The starting design is a nanobody (VHH) set against a RelE/ParE family toxin from a type II toxin-antitoxin system of Flavobacterium. All structures and binding effects described here come from computation rather than measurement.

Target sequence: MVKEVVWSEIAELQIKLISELYELQSSKLKAKNLIKEIVTSSMVLKKFPELGTKQEVYPARNYYYRYILTGHYKLIYFISNQSIVIATVFDTRQNPEKLNIFLNENF

Starting nanobody: DVQLVESGGGVVQPGGSLRLSCVASGYSIRYYNMGWYRQAPGKEREKVAHILPSGSAGYADSAKGRFTISRDESKNTVYLQMNSLRPEDTAAYYCRAIDLLSFTSYWGQGTLVTVSS

Numbering is sequential along each chain and follows no antibody scheme. The binder's CDR1 and CDR2 loops lie along a target helix running from Glu9 to Leu21. CDR3 bridges this helix and a second patch of the target, formed by Phe90 in a strand, Gln94 in a loop and the helical stretch from Lys98 to Asn106. Each variant is built on the best design so far, called the reference, and compared with it.

## Variant 1: Leu52Lys, Ser56Arg, Ile98His, Ser102Phe

In CDR2, Leu52 packs against the target's Glu9, Ile10 and Leu13, and Ser56 hydrogen-bonds to Glu9. In CDR3, Ile98 rests on the target's Phe107, while Ser102 grazes its Gln94 and Lys98. With the starting design as the baseline, these mutations sharply lower predicted affinity. No reliable pose emerges. Placing a charge at a nonpolar contact, as Leu52Lys does, is one plausible cause.

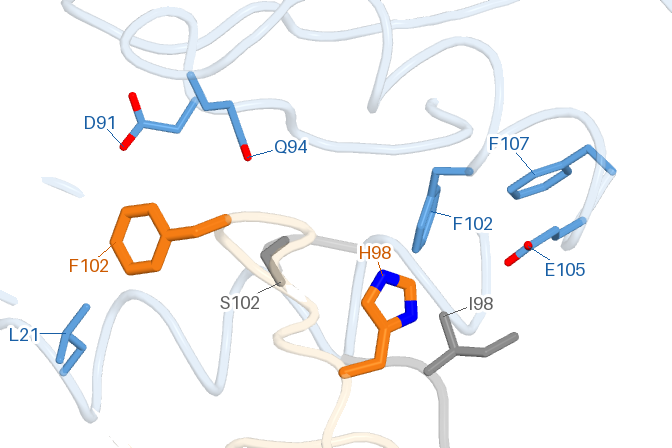
Ser102Phe and Ile98His near the target's Gln94, Phe102 and Phe107, with old side chains in gray, new ones in orange and target residues in blue. Here and below, any dashes link polar atoms that lie close in one sampled model; a bond that most other predictions lack is treated as absent in the text.

## Variant 2: Asn33Met, Pro53Trp, Ser102Gln, Phe103Trp

Asn33 of CDR1 brushes the target's Phe107, and Pro53 of CDR2 lies on its Leu13. In CDR3, Ser102 makes only marginal contact, while Phe103 packs against the target's Phe90, Lys98 and Phe102. In this model, the mutations appear to leave the nanobody far worse at binding. It cannot be placed with confidence, perhaps because tryptophan overfills one or both packing sites.

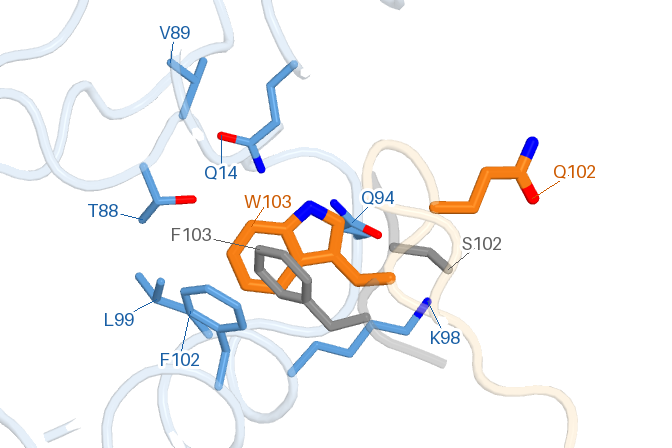
Phe103Trp and Ser102Gln near the target's Gln94, Lys98, Leu99 and Phe102.

## Variant 3: Ser54Asn

Ser54 of CDR2 hydrogen-bonds to the target's Glu9. In the Ser54Asn variant, predicted recognition of the target improves over the reference. Asparagine keeps that bond and also packs on the target's Leu13, so the gain probably comes from extra reach with no loss of a donor. This variant becomes the reference.

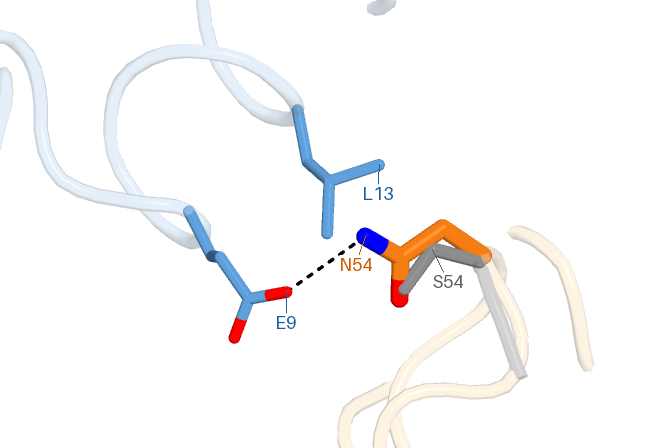
Ser54Asn beside the target's Glu9 and Leu13.

## Variant 4: Ile98Val

In the new reference, Ile98 of CDR3 has no persistent contact with the target. Computed binding after Ile98Val is about on par with that of the reference, which stays in place. Valine makes no lasting contact either, so the missing methyl group seems to matter little here.

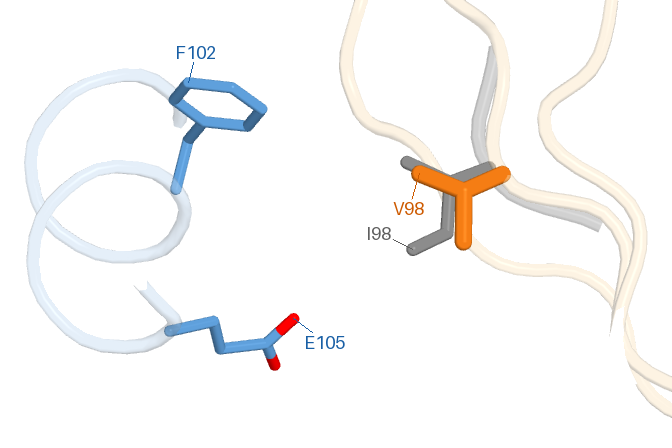
Ile98Val near the target's Phe102 and Glu105.

## Variant 5: Arg96Ser, Leu100Phe, Ser102Ala, Phe103Leu

All four sites lie in CDR3. Arg96 forms a salt bridge with the target's Glu105, and Leu100 packs on its Leu17 while making a backbone hydrogen bond to Gln14. Ser102 is peripheral, and Phe103 sits against the target's Phe90, Lys98, Leu99 and Phe102. The variant's modelled hold on the target is much weaker, and its pose is uncertain. Losing the salt bridge or crowding position 100 could each contribute.

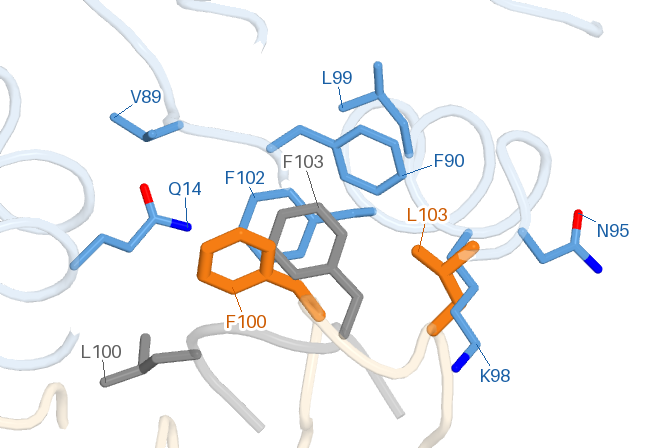
Phe103Leu and Leu100Phe near the target's Gln14, Phe90, Lys98 and Phe102, with the variant laid onto the earlier design's pose.

## Variant 6: Asn33Leu

Asn33 of CDR1 makes only glancing contact with the target's Phe107. Once Asn33Leu is introduced, the nanobody is predicted to bind about as tightly as before. Leucine instead skims the target's Asn106, and the binder's Ser102 gains a backbone hydrogen bond to the target's Lys98. These shifts apparently add little, and the reference is retained.

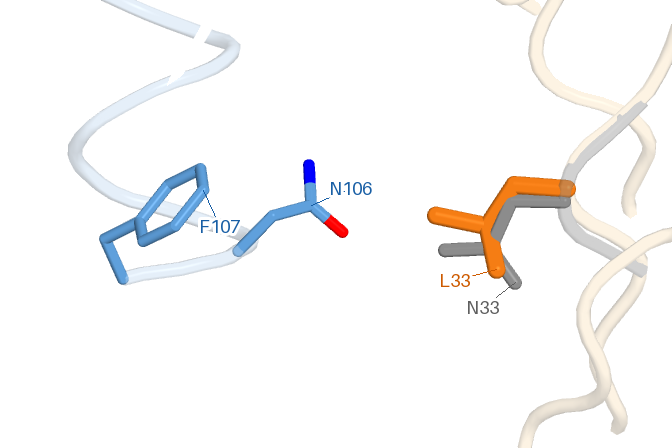
Asn33Leu beside the target's Asn106 and Phe107.

## Variant 7: Arg96Ala, Ile98Phe, Leu100Phe, Phe103Tyr

Within CDR3, Arg96 pairs with the target's Glu105, Ile98 has no steady partner, Leu100 meets the target's Gln14 and Leu17, and Phe103 occupies the patch around its Phe90. Relative to the reference, the mutations greatly lower predicted affinity. No dependable pose results. As in variant 5, Arg96 is lost and position 100 turns aromatic, but their effects cannot be separated.

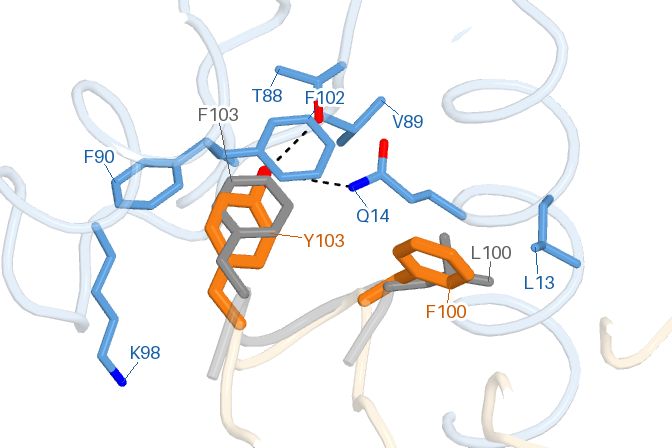
Phe103Tyr and Leu100Phe near the target's Gln14, Phe90, Lys98 and Phe102.

## Variant 8: Arg30Phe

Arg30 of CDR1 forms a salt bridge with the target's Glu20. In this model, Arg30Phe appears to leave the nanobody worse at binding. Phenylalanine finds no stable partner, and new packing between the binder's Leu100 and the target's Leu13 does not seem to repay the lost charge pair.

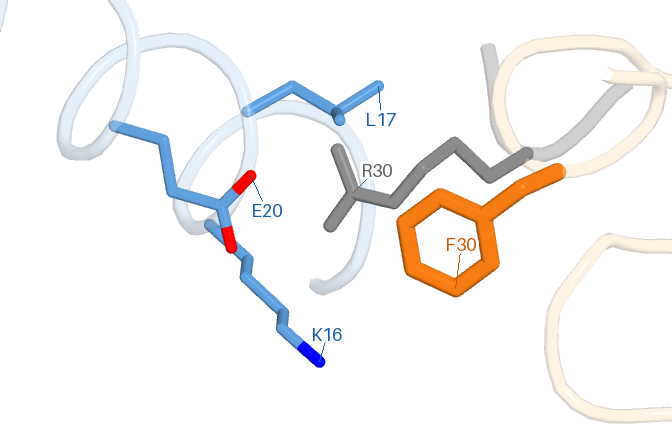
Arg30Phe near the target's Lys16, Leu17 and Glu20.

## Variant 9: Leu101Trp

Leu101 of CDR3 packs on the target's Gln14, Leu17 and Ile18 and makes a backbone hydrogen bond to its Gln94. In the Leu101Trp variant, computed recognition is far poorer than in the reference. Tryptophan keeps the backbone bond and the Ile18 contact but loses Gln14 and Leu17. The broad, rigid ring probably cannot settle against the helix as a branched leucine does.

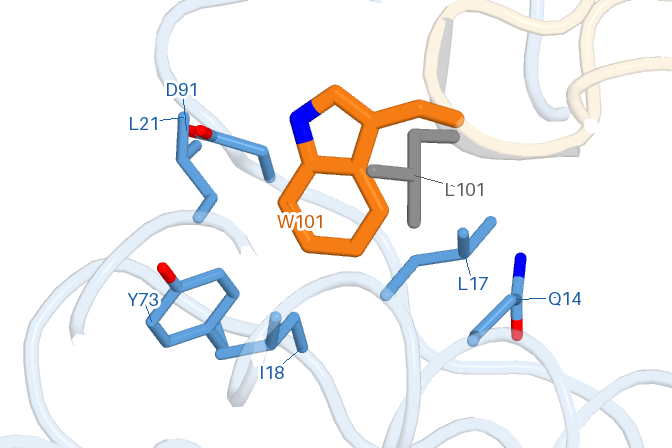
Leu101Trp among the target's Gln14, Leu17, Ile18 and Leu21.

## Variant 10: Arg30Leu, Pro53Tyr, Arg96Gly, Ile98Val

The binder's Arg30 and Arg96 pair with the target's Glu20 and Glu105, respectively. Pro53 rests on the target's Leu13, and Ile98 has no regular contact. Predicted binding after these mutations is much worse than that of the reference, with no trustworthy pose. Removing both salt bridges is a likely cause, though the bulky tyrosine may also interfere.

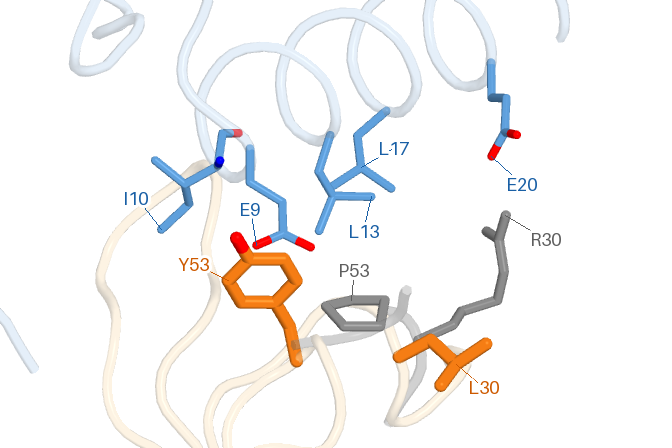
Pro53Tyr and Arg30Leu near the target's Glu9, Leu13, Leu17 and Glu20.

## Variant 11: Arg30Glu

This mutation reverses the charge of the CDR1 arginine that pairs with the target's Glu20. In the Arg30Glu variant, the modelled hold on the target is weaker. Glutamate makes no steady contact, and the binder's Leu100 again picks up the target's Leu13. Since phenylalanine also falls short here, the lost salt bridge is a simpler explanation than repulsion alone.

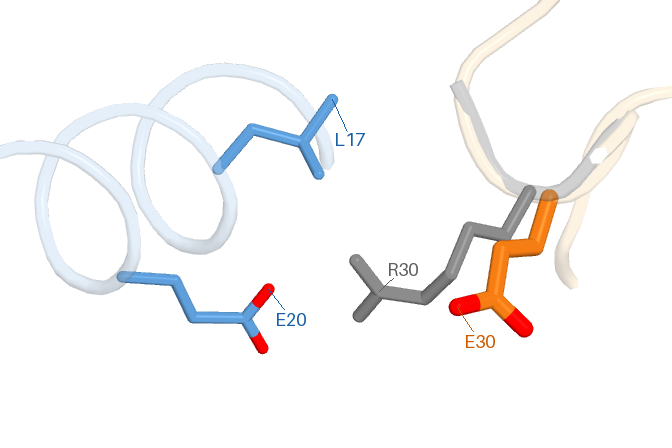
Arg30Glu near the target's Leu17 and Glu20.

## Variant 12: Leu52Ala

Leu52 of CDR2 covers the target's Glu9, Ile10 and Leu13. Once Leu52Ala is introduced, the nanobody is predicted to become a far weaker binder. Alanine scarcely reaches Leu13 and leaves the others untouched, which suggests that leucine's nonpolar bulk anchors CDR2 to the helix.

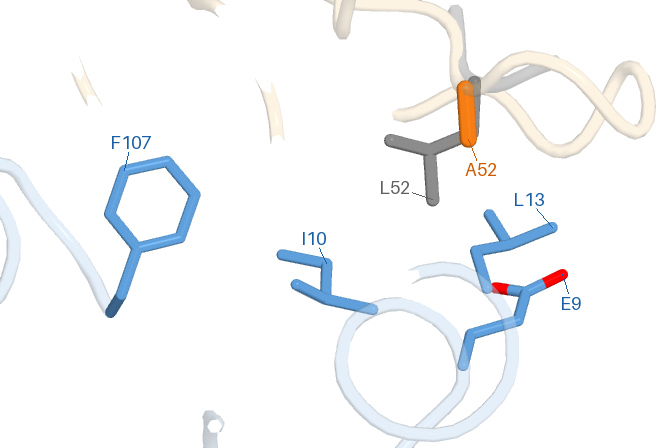
Leu52Ala facing the target's Glu9, Ile10 and Leu13.

## Variant 13: Arg30Ala, Tyr31Phe, Asn54Val, Leu100Phe

All four original residues face the same target helix: Arg30 at Glu20, Tyr31 at Leu17, Asn54 at Glu9 and Leu13, and Leu100 at Gln14 and Leu17. Against the reference, the mutations lower computed affinity by a wide margin. The pose is unresolved. Alanine and valine cannot supply the side-chain bonds to the target's glutamates, which may explain part of the loss.

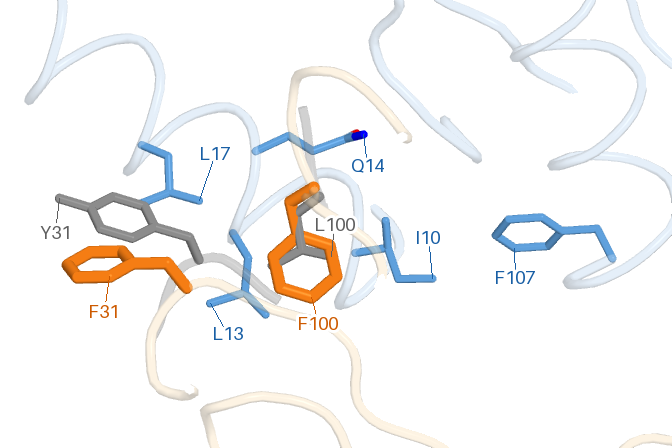
Leu100Phe and Tyr31Phe near the target's Leu13, Gln14 and Leu17.

## Variant 14: Asn33Leu, Gly58Lys, Ser102Thr, Phe103Leu

Asn33 of CDR1 and Ser102 of CDR3 touch the target only lightly, and Gly58 of CDR2 has no steady contact. Phe103 packs on the target's Phe90, Lys98, Leu99 and Phe102. In this model, the mutations appear to leave the nanobody better at binding, and all four enter the reference.

Leu103 keeps the partners of the old phenylalanine. Leu33 packs on the target's Phe102 and Thr102 on its Gln94, while Lys58 stays unengaged. The binder's framework Lys47 gains hydrogen bonds to the target's Asn106 and Glu105 backbone, and Leu100 adds packing on Gln14. Meanwhile, Pro53 releases the target's Leu13, and Leu101 loses its Gln14 packing and Gln94 bond. A closer fit to the second patch may explain the gain, but no single mutation can be credited.

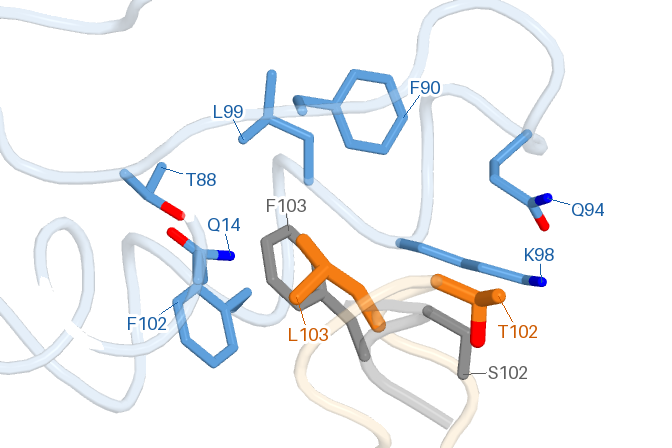
Phe103Leu and Ser102Thr near the target's Phe90, Gln94, Lys98 and Phe102.

## Variant 15: Ser56Tyr, Ile98Lys, Leu100Met, Thr104Asn

Ser56 of CDR2 hydrogen-bonds to the target's Glu9. In CDR3, Ile98 now packs on the target's Phe102, Leu100 lies on its Gln14 and Leu17, and Thr104 hydrogen-bonds to its Lys98. Predicted recognition in this variant is far poorer than in the reference, and no convincing pose is found. A lysine at a nonpolar contact and a large ring replacing a small donor are both possible causes.

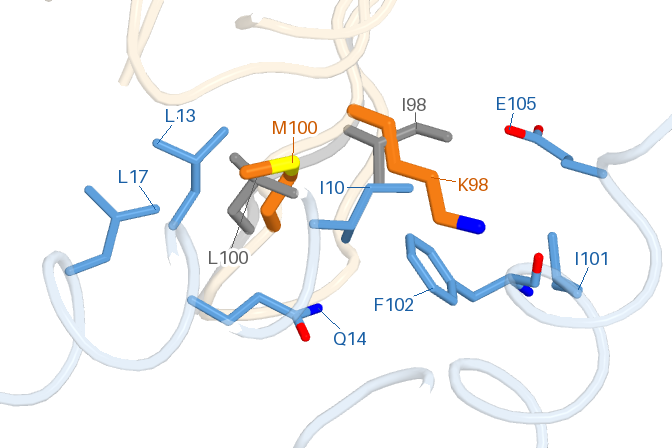
Leu100Met and Ile98Lys near the target's Gln14, Leu17, Phe102 and Glu105.

## Variant 16: Leu52Phe, Arg96Lys, Leu103Ile, Thr104Ala

Leu52 of CDR2 packs on the target's Glu9, Ile10 and Leu13. In CDR3, Arg96 pairs with the target's Glu105, Leu103 fills the patch around its Phe90, and Thr104 bonds to its Lys98. Computed binding after these mutations is far worse than that of the reference.

Phe52, Lys96 and Ile103 keep their predecessors' partners, and Lys58 gains a salt bridge to the target's Glu9. However, Ala104 loses its contact, Lys47 loses its hydrogen bonds, and Leu33 leaves the target's Phe102. The second patch may be held more loosely, although the contacts do not fully explain so large a drop.

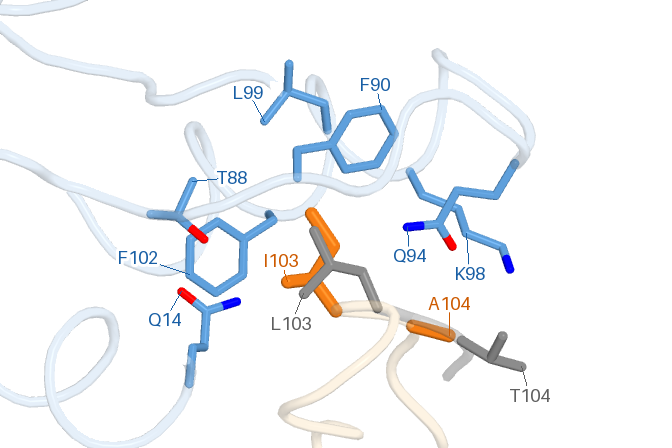
Leu103Ile and Thr104Ala near the target's Phe90, Lys98, Leu99 and Phe102.

## Variant 17: Tyr31Pro, Tyr32Phe, Ile98Val, Thr104Asp

In CDR1, Tyr31 packs on the target's Leu17 and Tyr32 has no lasting contact. In CDR3, Ile98 rests on the target's Phe102 and Thr104 hydrogen-bonds to its Lys98. The variant's predicted hold on the target is stronger, and all four mutations are carried forward.

Pro31 and Val98 preserve the earlier packing, Phe32 remains unengaged, and Asp104 forms a salt bridge with the target's Lys98. The binder's Leu100 trades packing on Gln14 for the target's Phe102, which Leu33 no longer touches. The new charge pair is a plausible source of the gain, but it is not tested alone.

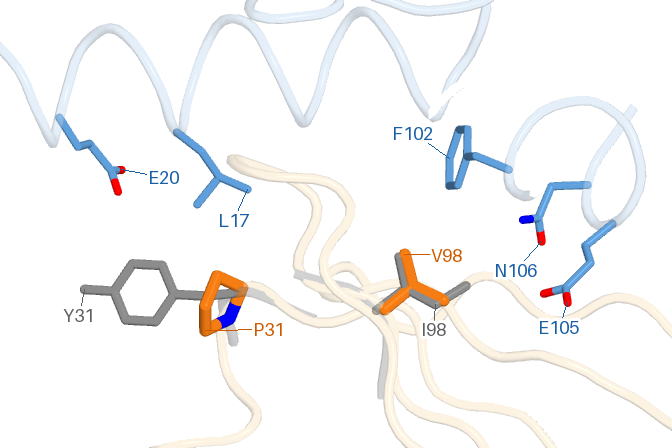
Ile98Val and Tyr31Pro near the target's Leu17, Glu20, Phe102 and Glu105.

Variant 17 is the best design overall, with a confidently modelled interface and far better predicted binding than the start. It combines Ser54Asn with the mutations of variants 14 and 17.

Final nanobody: DVQLVESGGGVVQPGGSLRLSCVASGYSIRPFLMGWYRQAPGKEREKVAHILPNGSAKYADSAKGRFTISRDESKNTVYLQMNSLRPEDTAAYYCRAVDLLTLDSYWGQGTLVTVSS

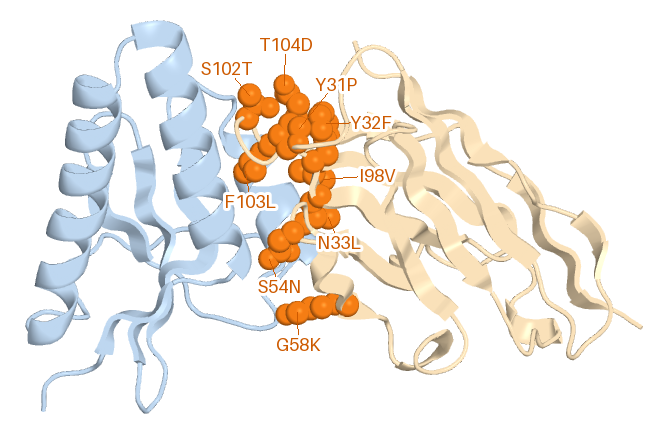
The whole final complex, with the target in pale blue, the binder in pale orange and side chains that differ from the start as orange spheres.

The predictions favor a binder that spans both target patches with aliphatic packing flanked by complementary charges. Along the first helix, single mutations support leucine at binder position 52, against the target's Glu9, Ile10 and Leu13, and at 101, against its Leu17, Ile18 and Leu21. They also favor Arg30 opposite the target's Glu20, and Asn54, which joins Ser56 in bonding to Glu9. The binder's Pro31 and Leu100 add packing on Leu17.

At the second patch, the evidence comes mostly from combined mutations. The favored arrangement sets the binder's Leu103 against the target's Phe90, Leu99 and Phe102, with Val98 and Thr102 alongside. The binder's Asp104 pairs with the target's Lys98, and Arg96 with its Glu105, while framework Tyr37 and Lys47 supply hydrogen bonds around Glu105 and Asn106.

The clearest changes to avoid in the binder are shrinking Leu52 to alanine, enlarging Leu101 to tryptophan and removing the positive charge at position 30. Replacing Arg96 or placing phenylalanine at 100 also warrants caution, although these appear only alongside other mutations in variants predicted to bind poorly.